# Mutating an antibody Fv against prefoldin subunit 4

The target is prefoldin subunit 4 from Trichuris, possibly just one domain of it.

Target sequence: MTNTDGTAKDVPVSQDQCKTICRFAVLNTRHTAAKVEREVIAQALSNARVASGELLLIDDDSPNPWVRHGEVFVEMSSEDAAVAVNAIEEDLEGQLDAVDKQLDSSKCEMQKLRELLKHDFGDHIALEE

Starting antibody Fv, numbered sequentially along each chain: VH: QVQLQESGPGLVKPSETLSLTCTVSGSSIRTFEWHWVRQPPGKGLEGLGVIDQDGDTEYNSALMSRVTISKDNSKSQVSLKMSSLTAADTAVYYCARSPPHQGMDVWGQGTTVTVSS VL: DIQMTQSPSSLSASLGDRVTISCSASQGVRRGLNWYQQKPDGTVKLLIYYMKVLQSGVPSRFSGSGSGTDYTLTISSLQPEDIATYYCQQSIEYLATFGGGTKLEIK

The predicted pose of the binder on its target:
Amino acid sequence: MTNTDGTAKDVPVSQDQCKTICRFAVLNTRHTAAKVEREVIAQALSNARVASGELLLIDDDSPNPWVRHGEVFVEMSSEDAAVAVNAIEEDLEGQLDAVDKQLDSSKCEMQKLRELLKHDFGDHIALEE
Amino acid sequence: QVQLQESGPGLVKPSETLSLTCTVSGSSIRTFEWHWVRQPPGKGLEGLGVIDQDGDTEYNSALMSRVTISKDNSKSQVSLKMSSLTAADTAVYYCARSPPHQGMDVWGQGTTVTVSS
Amino acid sequence: DIQMTQSPSSLSASLGDRVTISCSASQGVRRGLNWYQQKPDGTVKLLIYYMKVLQSGVPSRFSGSGSGTDYTLTISSLQPEDIATYYCQQSIEYLATFGGGTKLEIK
């Protein structure tokens, strides 16, 4: 930070303040990557939920459903499909919960660091949300 | 693993508003549907309403003017508010989780609410 | 709202008996028919979803069937721990509606 009103004045940055800036940057990078991962997991769960809805409407005369398992589709009875889709949903729900907890934790820590940096530097620092 | 715990006042006066909270542990609430179900003494289960993953609600048609369901994802809480209580609202109140399109796979223990002057 | 009608309202049977509980919907609910067990202490658990898929941990003596508007829960060989009240519930619509319940007792 500098004052430009005709007297050059640098605001010293302590080693603790420098560590805070670095910690924020690391958290921001991890937080951004986790947000991307979250969207992939959320889309996969949405797709599994569509499959769940289709299973609700199957009649005894309907063709056996094909269930996506990773990159492969497997033909199975509607009962086996229900169990398989439920297992996929449970796995994805667990992954999403883990990522959401990670996002909540990093958001909380970043907010604390943001307040410290805004207190110390005011308008002379720009932080991403 | 997943546990649901209802909490709120056990005794409420007529005409007042009931406020119940379902606290969820072991599960995110964002990707499920959440139901409130009650059971008057000696009677069967009665669905009060549901809130989906997007926050959209649907309520029992007989009660819809008095019931509000909401959720707070950050606190892992689902709430029920019911206004204009009468003695007929005395019941055990349950919260329950449902994956979309499926059954209610996790239930709370229930909390007894008595409406009495 | 879809009305669910359950029969009988109560039932008494001997250990080892085959028990059948009926549920009728005011309109077709396809596979959106679930069954619950409520123990005497008030605890409720899901037994069957999608009309006939057993929930994890539910004994294989429980089974479900149905077509149109008529649905059935069957216990093939009644056990002492099956003393409970059983409810059907439709999930074809957002708002859950339940049958009136069937209280099962052992002679």

All structures and outcomes here come from computation, so better and worse describe predictions and not measured affinities.

1. What happens with heavy Pro99→Trp, in CDR-H3? Computed binding goes down sharply. The proline has no consistent contact with the target, and with tryptophan in its place the antibody cannot be positioned reliably. A broad, rigid ring may fit poorly at the base of this loop, but there is no dependable structure to confirm that. The starting design remains the running best.

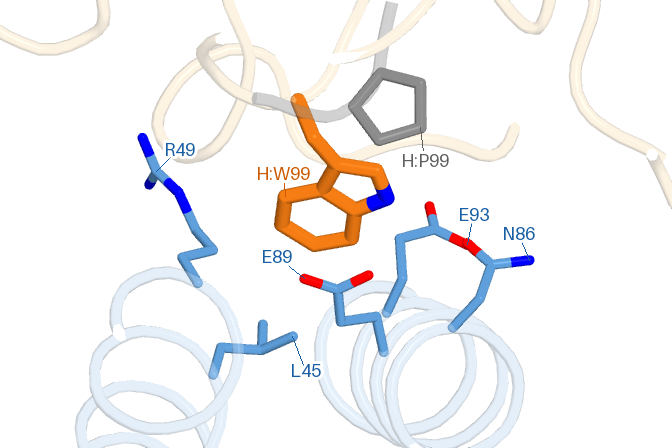
Heavy Pro99→Trp, with the old side chain in gray, the new one in orange, and target residues including Arg49, Glu89 and Glu93 in blue. Each close-up shows one of several predicted models, with close polar atoms joined by dashes; only those that persist from model to model count as bonds in the text.

2. How does light Gly32→Pro, in CDR-L1, fare? It brings a large drop in computed binding and is discarded. The glycine only grazes target Leu56, and the proline version gives no trustworthy bound structure. Proline adds bulk and restricts the backbone angles that glycine leaves free, so it may distort the loop.

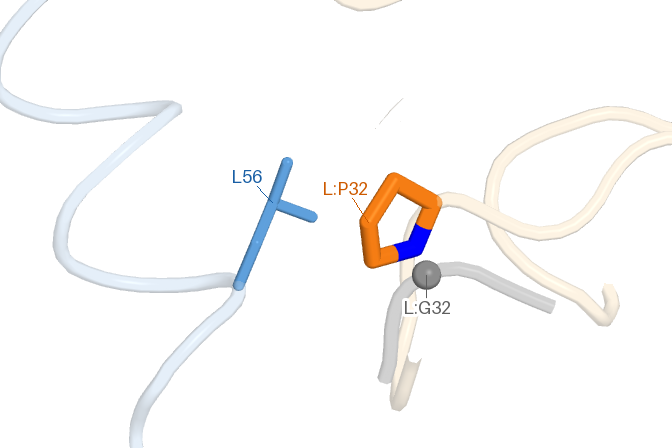
Light Gly32→Pro, shown with target Leu56.

3. What does light Arg30→Gly do in the same loop? Computed binding goes down, and the running best is unchanged. The arginine rests against target Leu57 and hydrogen-bonds to its backbone, whereas glycine merely brushes target Leu56. Light Val53 also loses its contact with target Ala82. The missing bond and packing plausibly account for the decline.

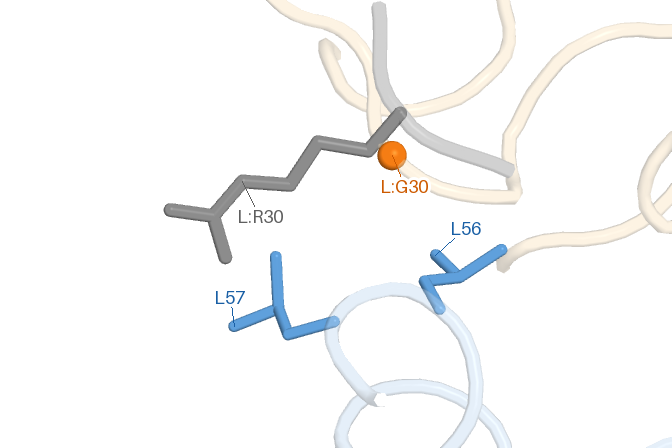
Light Arg30→Gly, shown with target Leu56 and Leu57.

4. What about light Gly32→Gln, a different residue at the position from round 2? Computed binding falls steeply, so the glycine stays. Its faint touch on target Leu56 gives way to a complex too uncertain to interpret. Since flexible glutamine fares as poorly as rigid proline, this spot may lack room for a side chain or need a backbone shape that glycine adopts most easily.

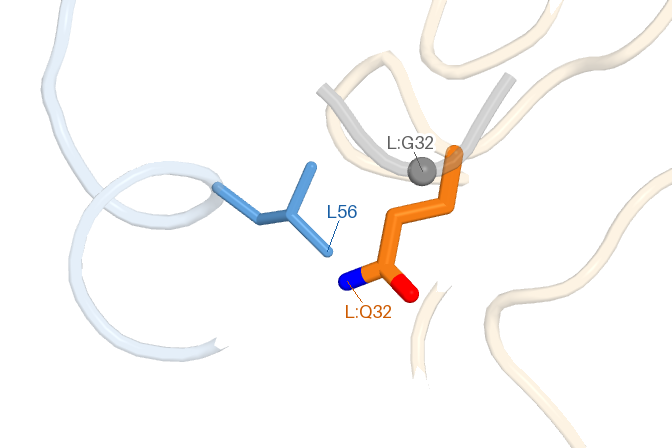
Light Gly32→Gln, shown with target Leu56.

5. How does the design respond to light Val53→Trp, in CDR-L2? Computed binding goes far down, leaving the starting design as the running best. Valine sits against target Glu79 and Ala82, while the tryptophan variant has no credible placement on the target. A compact side chain seems to suit this stretch of helix, where a large ring could crowd the surface.

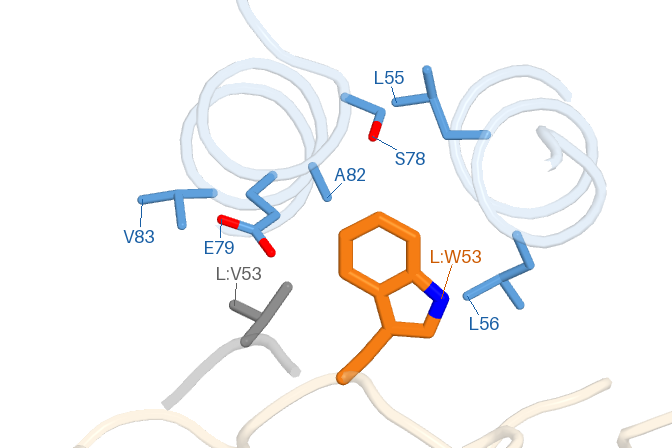
Light Val53→Trp, with target residues including Glu79, Ala82 and Val83.

6. What comes of combining heavy Thr31→Tyr, heavy Pro99→Arg and light Arg30→Gly? Computed binding goes up, and all three mutations enter the new running best. In CDR-H1, heavy Tyr31 keeps the threonine's packing on target Leu45 and its backbone hydrogen bond to target Arg49. It also reaches further along the target, lying against Leu96 and hydrogen-bonding to Arg38 and Asp100. Heavy Arg99, where proline made no lasting contact, forms a salt bridge with target Glu93, hydrogen-bonds to Asn86 and presses against Glu89 and Arg49, despite the latter's like charge. Light Gly30 gives up the arginine's hold on target Leu57. Elsewhere, heavy His101 loses its packing on target Ser52 and Gly53, and light Arg31 its packing on target Ile58. The light mutation was harmful alone, so the heavy pair probably outweighs it, though this round cannot divide the credit.

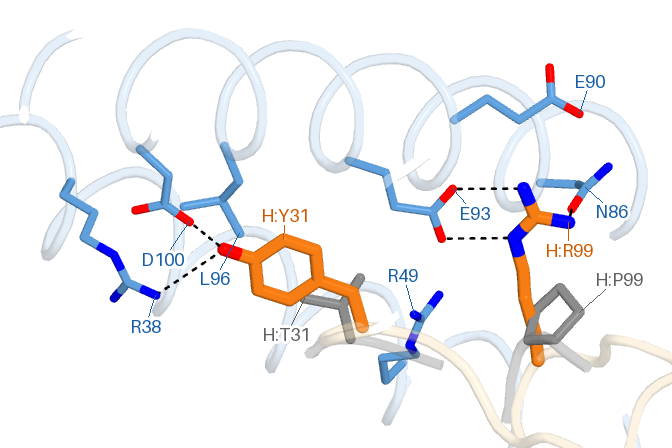
Heavy Thr31→Tyr and Pro99→Arg, with target residues including Arg38, Arg49, Glu93, Leu96 and Asp100.

7. What is the effect of light Lys52→Arg, in CDR-L2? Computed binding holds about level, and the running best keeps its lysine. Both residues lie against target Glu79 and pair with its charge. Arginine adds a salt bridge to target Asp60, and heavy Gln53 picks up a hydrogen bond to target Arg49. These additions bring no clear benefit, perhaps because exposed polar groups already interact well with water.

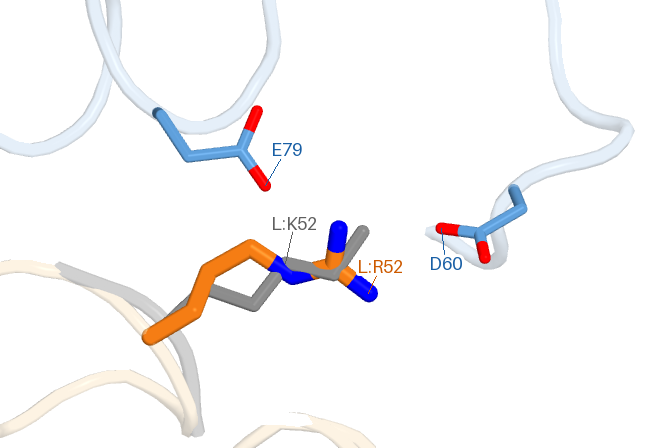
Light Lys52→Arg, shown with target Asp60 and Glu79.

8. Where does heavy Glu33→Asn, in CDR-H1, take the design? Computed binding rises, making this the running best. Neither residue has a steady contact with the target, but others shift. Heavy Tyr31 trades its hydrogen bond to target Arg38 for one to the backbone of target Leu96 and settles against target Asp97, while heavy Gln53 bonds to target Arg49. The effect looks indirect: removing a negative charge may help against an acidic target, or asparagine may let the loops sit differently.

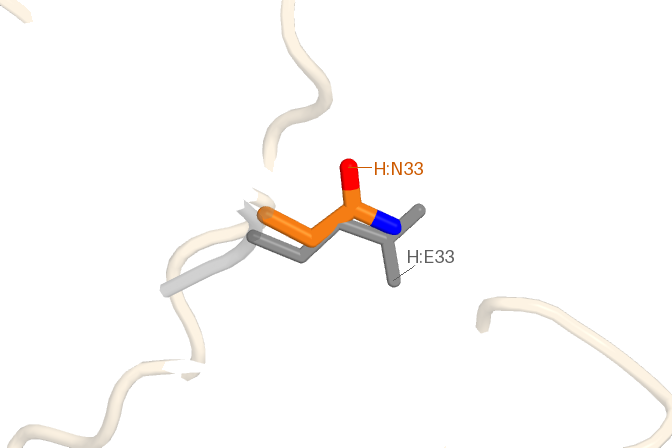
Heavy Glu33→Asn, with no target residue near enough to draw.

9. How does light Lys52→Arg behave now that heavy Asn33 is in place? Computed binding is essentially unchanged, so lysine stays. This time it is lysine that bridges to both target Asp60 and Glu79, while arginine keeps only the packing and salt bridge with Glu79. Taken with round 7, this suggests that either positive residue serves and that the link from this position to Asp60 matters little.

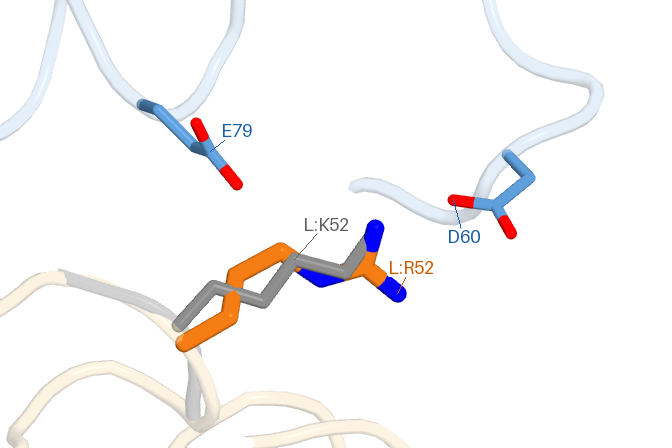
Light Lys52→Arg, drawn beside target Asp60 and Glu79.

10. What follows from light Tyr50→Met, also in CDR-L2? Computed binding stays about where it was, and the mutation is not kept. Tyrosine hydrogen-bonds to the backbone of target Ser52 and leans on target Leu56 and Ala82. Methionine lacks that bond and the Ala82 contact, but lies against Ser52 and Leu56. Covering the hydrophobic surface around Leu56 may be the main job here, and either side chain can do it.

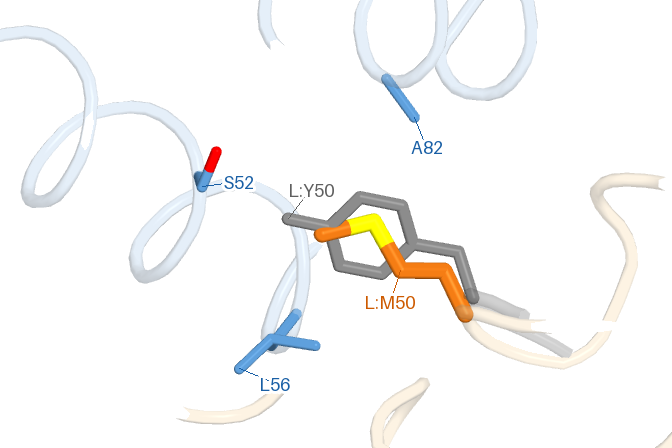
Light Tyr50→Met, shown with target Ser52, Leu56 and Ala82.

11. What if heavy Tyr31→Thr restores the original CDR-H1 residue? Computed binding goes down, so tyrosine is retained. Threonine keeps the backbone hydrogen bond to target Arg49 and touches target Leu45. It loses the tyrosine's packing on target Leu96 and Asp97, along with the hydrogen bonds to Asp100 and the Leu96 backbone. Heavy Arg99 also stops packing against target Arg49, and heavy Gln102 loses its bond to target Ser52. This reversal isolates one mutation from round 6 and shows that Tyr31 contributes in the running best, probably through its reach.

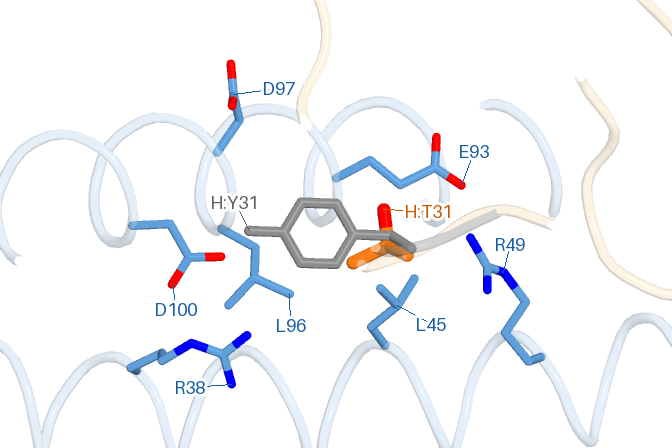
Heavy Tyr31→Thr, with target residues including Leu45, Arg49, Leu96, Asp97 and Asp100.

12. And heavy Tyr31→Ser at the same position? Computed binding drops here too, and the running best stands. Of the tyrosine's contacts, serine preserves only the backbone hydrogen bond to target Arg49, and heavy Arg99 again loses its packing on that residue. Serine, threonine and tyrosine all carry a hydroxyl, so the likely difference is the ring, which covers target Leu96 and Asp97 while delivering the hydroxyl to Asp100.

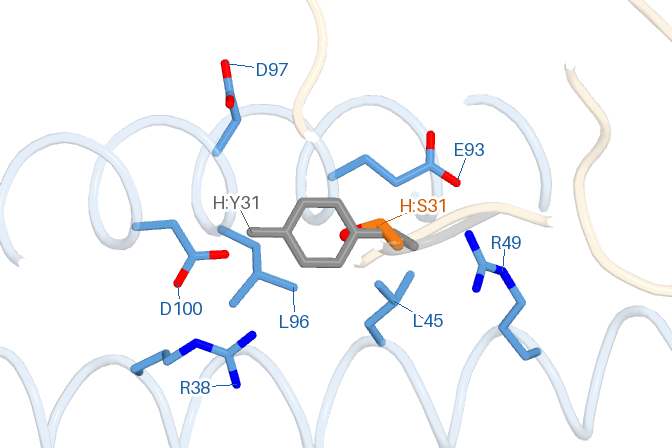
Heavy Tyr31→Ser, with target residues including Arg49, Leu96, Asp97 and Asp100.

13. How does light Arg31→Leu, in CDR-L1, turn out? Computed binding goes down by a wide margin, and the mutation is dropped. Leucine preserves the packing and backbone-to-backbone hydrogen bond with target Leu56. It cannot replace the arginine's salt bridges to target Asp60 and Glu79, or its hydrogen bonds to target Ser78 and the Ile58 backbone. Light Lys52 loses its bridge to Asp60 as well. Heavy Tyr31 gains contact with target Leu45 but gives up Asp97 and the bond to the Leu96 backbone. The simplest reading is that a hydrocarbon side chain leaves the acidic patch at Asp60 and Glu79 without its main partner.

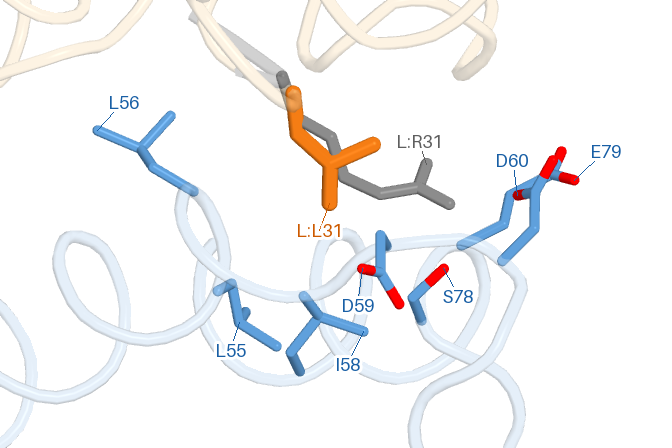
Light Arg31→Leu, with target residues including Leu56, Ile58, Asp60, Ser78 and Glu79.

14. What does heavy Gly103→Pro do in CDR-H3? Computed binding goes up, and the proline joins the running best. Neither residue engages the target consistently. Nearby, heavy His101 returns to target Ser52 and Gly53 and leaves target Leu56, while light Tyr50 gains a hydrogen bond to the backbone of target Leu55. Hydrogen bonds from heavy Gln53 to target Arg49 and from light Tyr49 to target Asn86 disappear. These mixed changes do not settle the cause, but proline may steady the loop in a shape suited to the target.

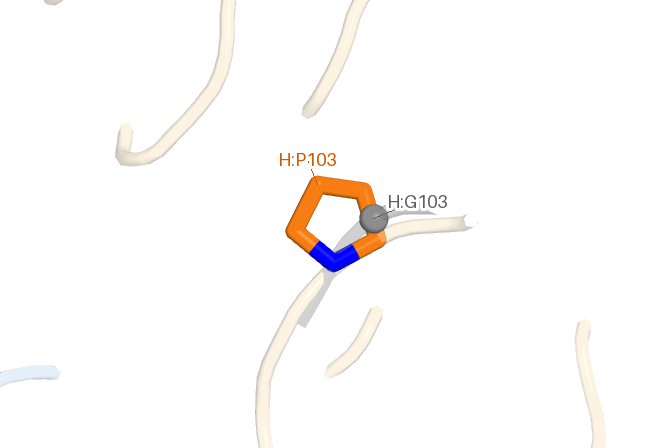
Heavy Gly103→Pro, with no target residue close enough to show.

15. What happens with heavy Pro100→Ser, in the same loop? Computed binding declines, so this proline stays. Both residues rest against target Arg49. Neighboring heavy Arg99, however, moves away from Arg49 and onto target Glu90, and heavy Gln102 loses its hydrogen bond to target Asn86. Serine may loosen the loop, at a cost that separating the like-charged arginines does not repay.

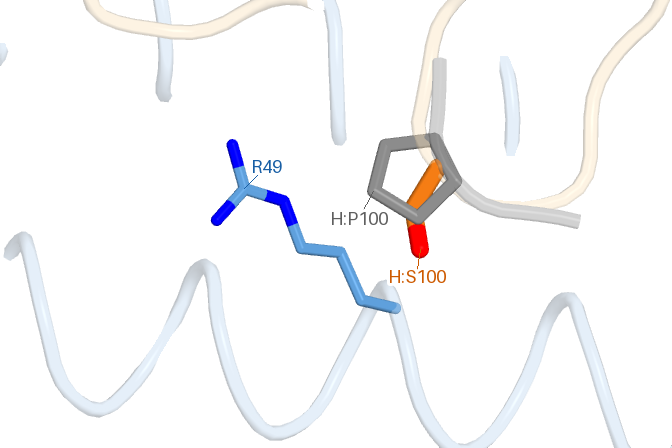
Heavy Pro100→Ser, shown with target Arg49.

The best design overall is the one from round 14, carrying heavy Thr31→Tyr, Glu33→Asn, Pro99→Arg and Gly103→Pro, plus light Arg30→Gly. Its computed binding is far above that of the starting design, and its interface is predicted with confidence.

Final sequence: VH: QVQLQESGPGLVKPSETLSLTCTVSGSSIRYFNWHWVRQPPGKGLEGLGVIDQDGDTEYNSALMSRVTISKDNSKSQVSLKMSSLTAADTAVYYCARSRPHQPMDVWGQGTTVTVSS VL: DIQMTQSPSSLSASLGDRVTISCSASQGVGRGLNWYQQKPDGTVKLLIYYMKVLQSGVPSRFSGSGSGTDYTLTISSLQPEDIATYYCQQSIEYLATFGGGTKLEIK

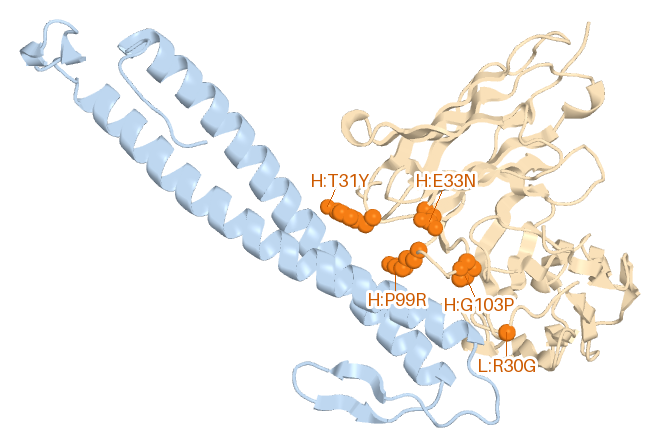
The whole final complex, with the target in pale blue, the antibody in pale orange and side chains that differ from the start as orange spheres.

For this target, the predictions favor positive side chains facing its acidic patches. Light Arg31 meets target Asp60 and Glu79, supported by either lysine or arginine at light position 52. Heavy Arg30 pairs with target Asp100 and Asp104, and heavy Arg99 with target Glu93, although neither arginine is tested alone.

They also favor side chains sized to the helical surface. Heavy position 31 does best with tyrosine, which reaches target Leu96, Asp97 and Asp100. Light position 50 accepts tyrosine or methionine over target Leu56, and light position 53 suits a compact valine. In CDR-H3, prolines at heavy positions 100 and 103 are preferred, possibly because they hold heavy His101 and Gln102 against the target around Ser52. Away from direct contact, heavy position 33 does better with neutral asparagine than with glutamate.

The predictions argue against tryptophan at heavy 99 or light 53, proline or glutamine in place of light Gly32, short hydroxyl side chains at heavy 31, serine at heavy 100, and a hydrophobic replacement for light Arg31. Light Gly30 should not be copied as an improvement: it arrives with a beneficial combination, but on its own it lowers computed binding.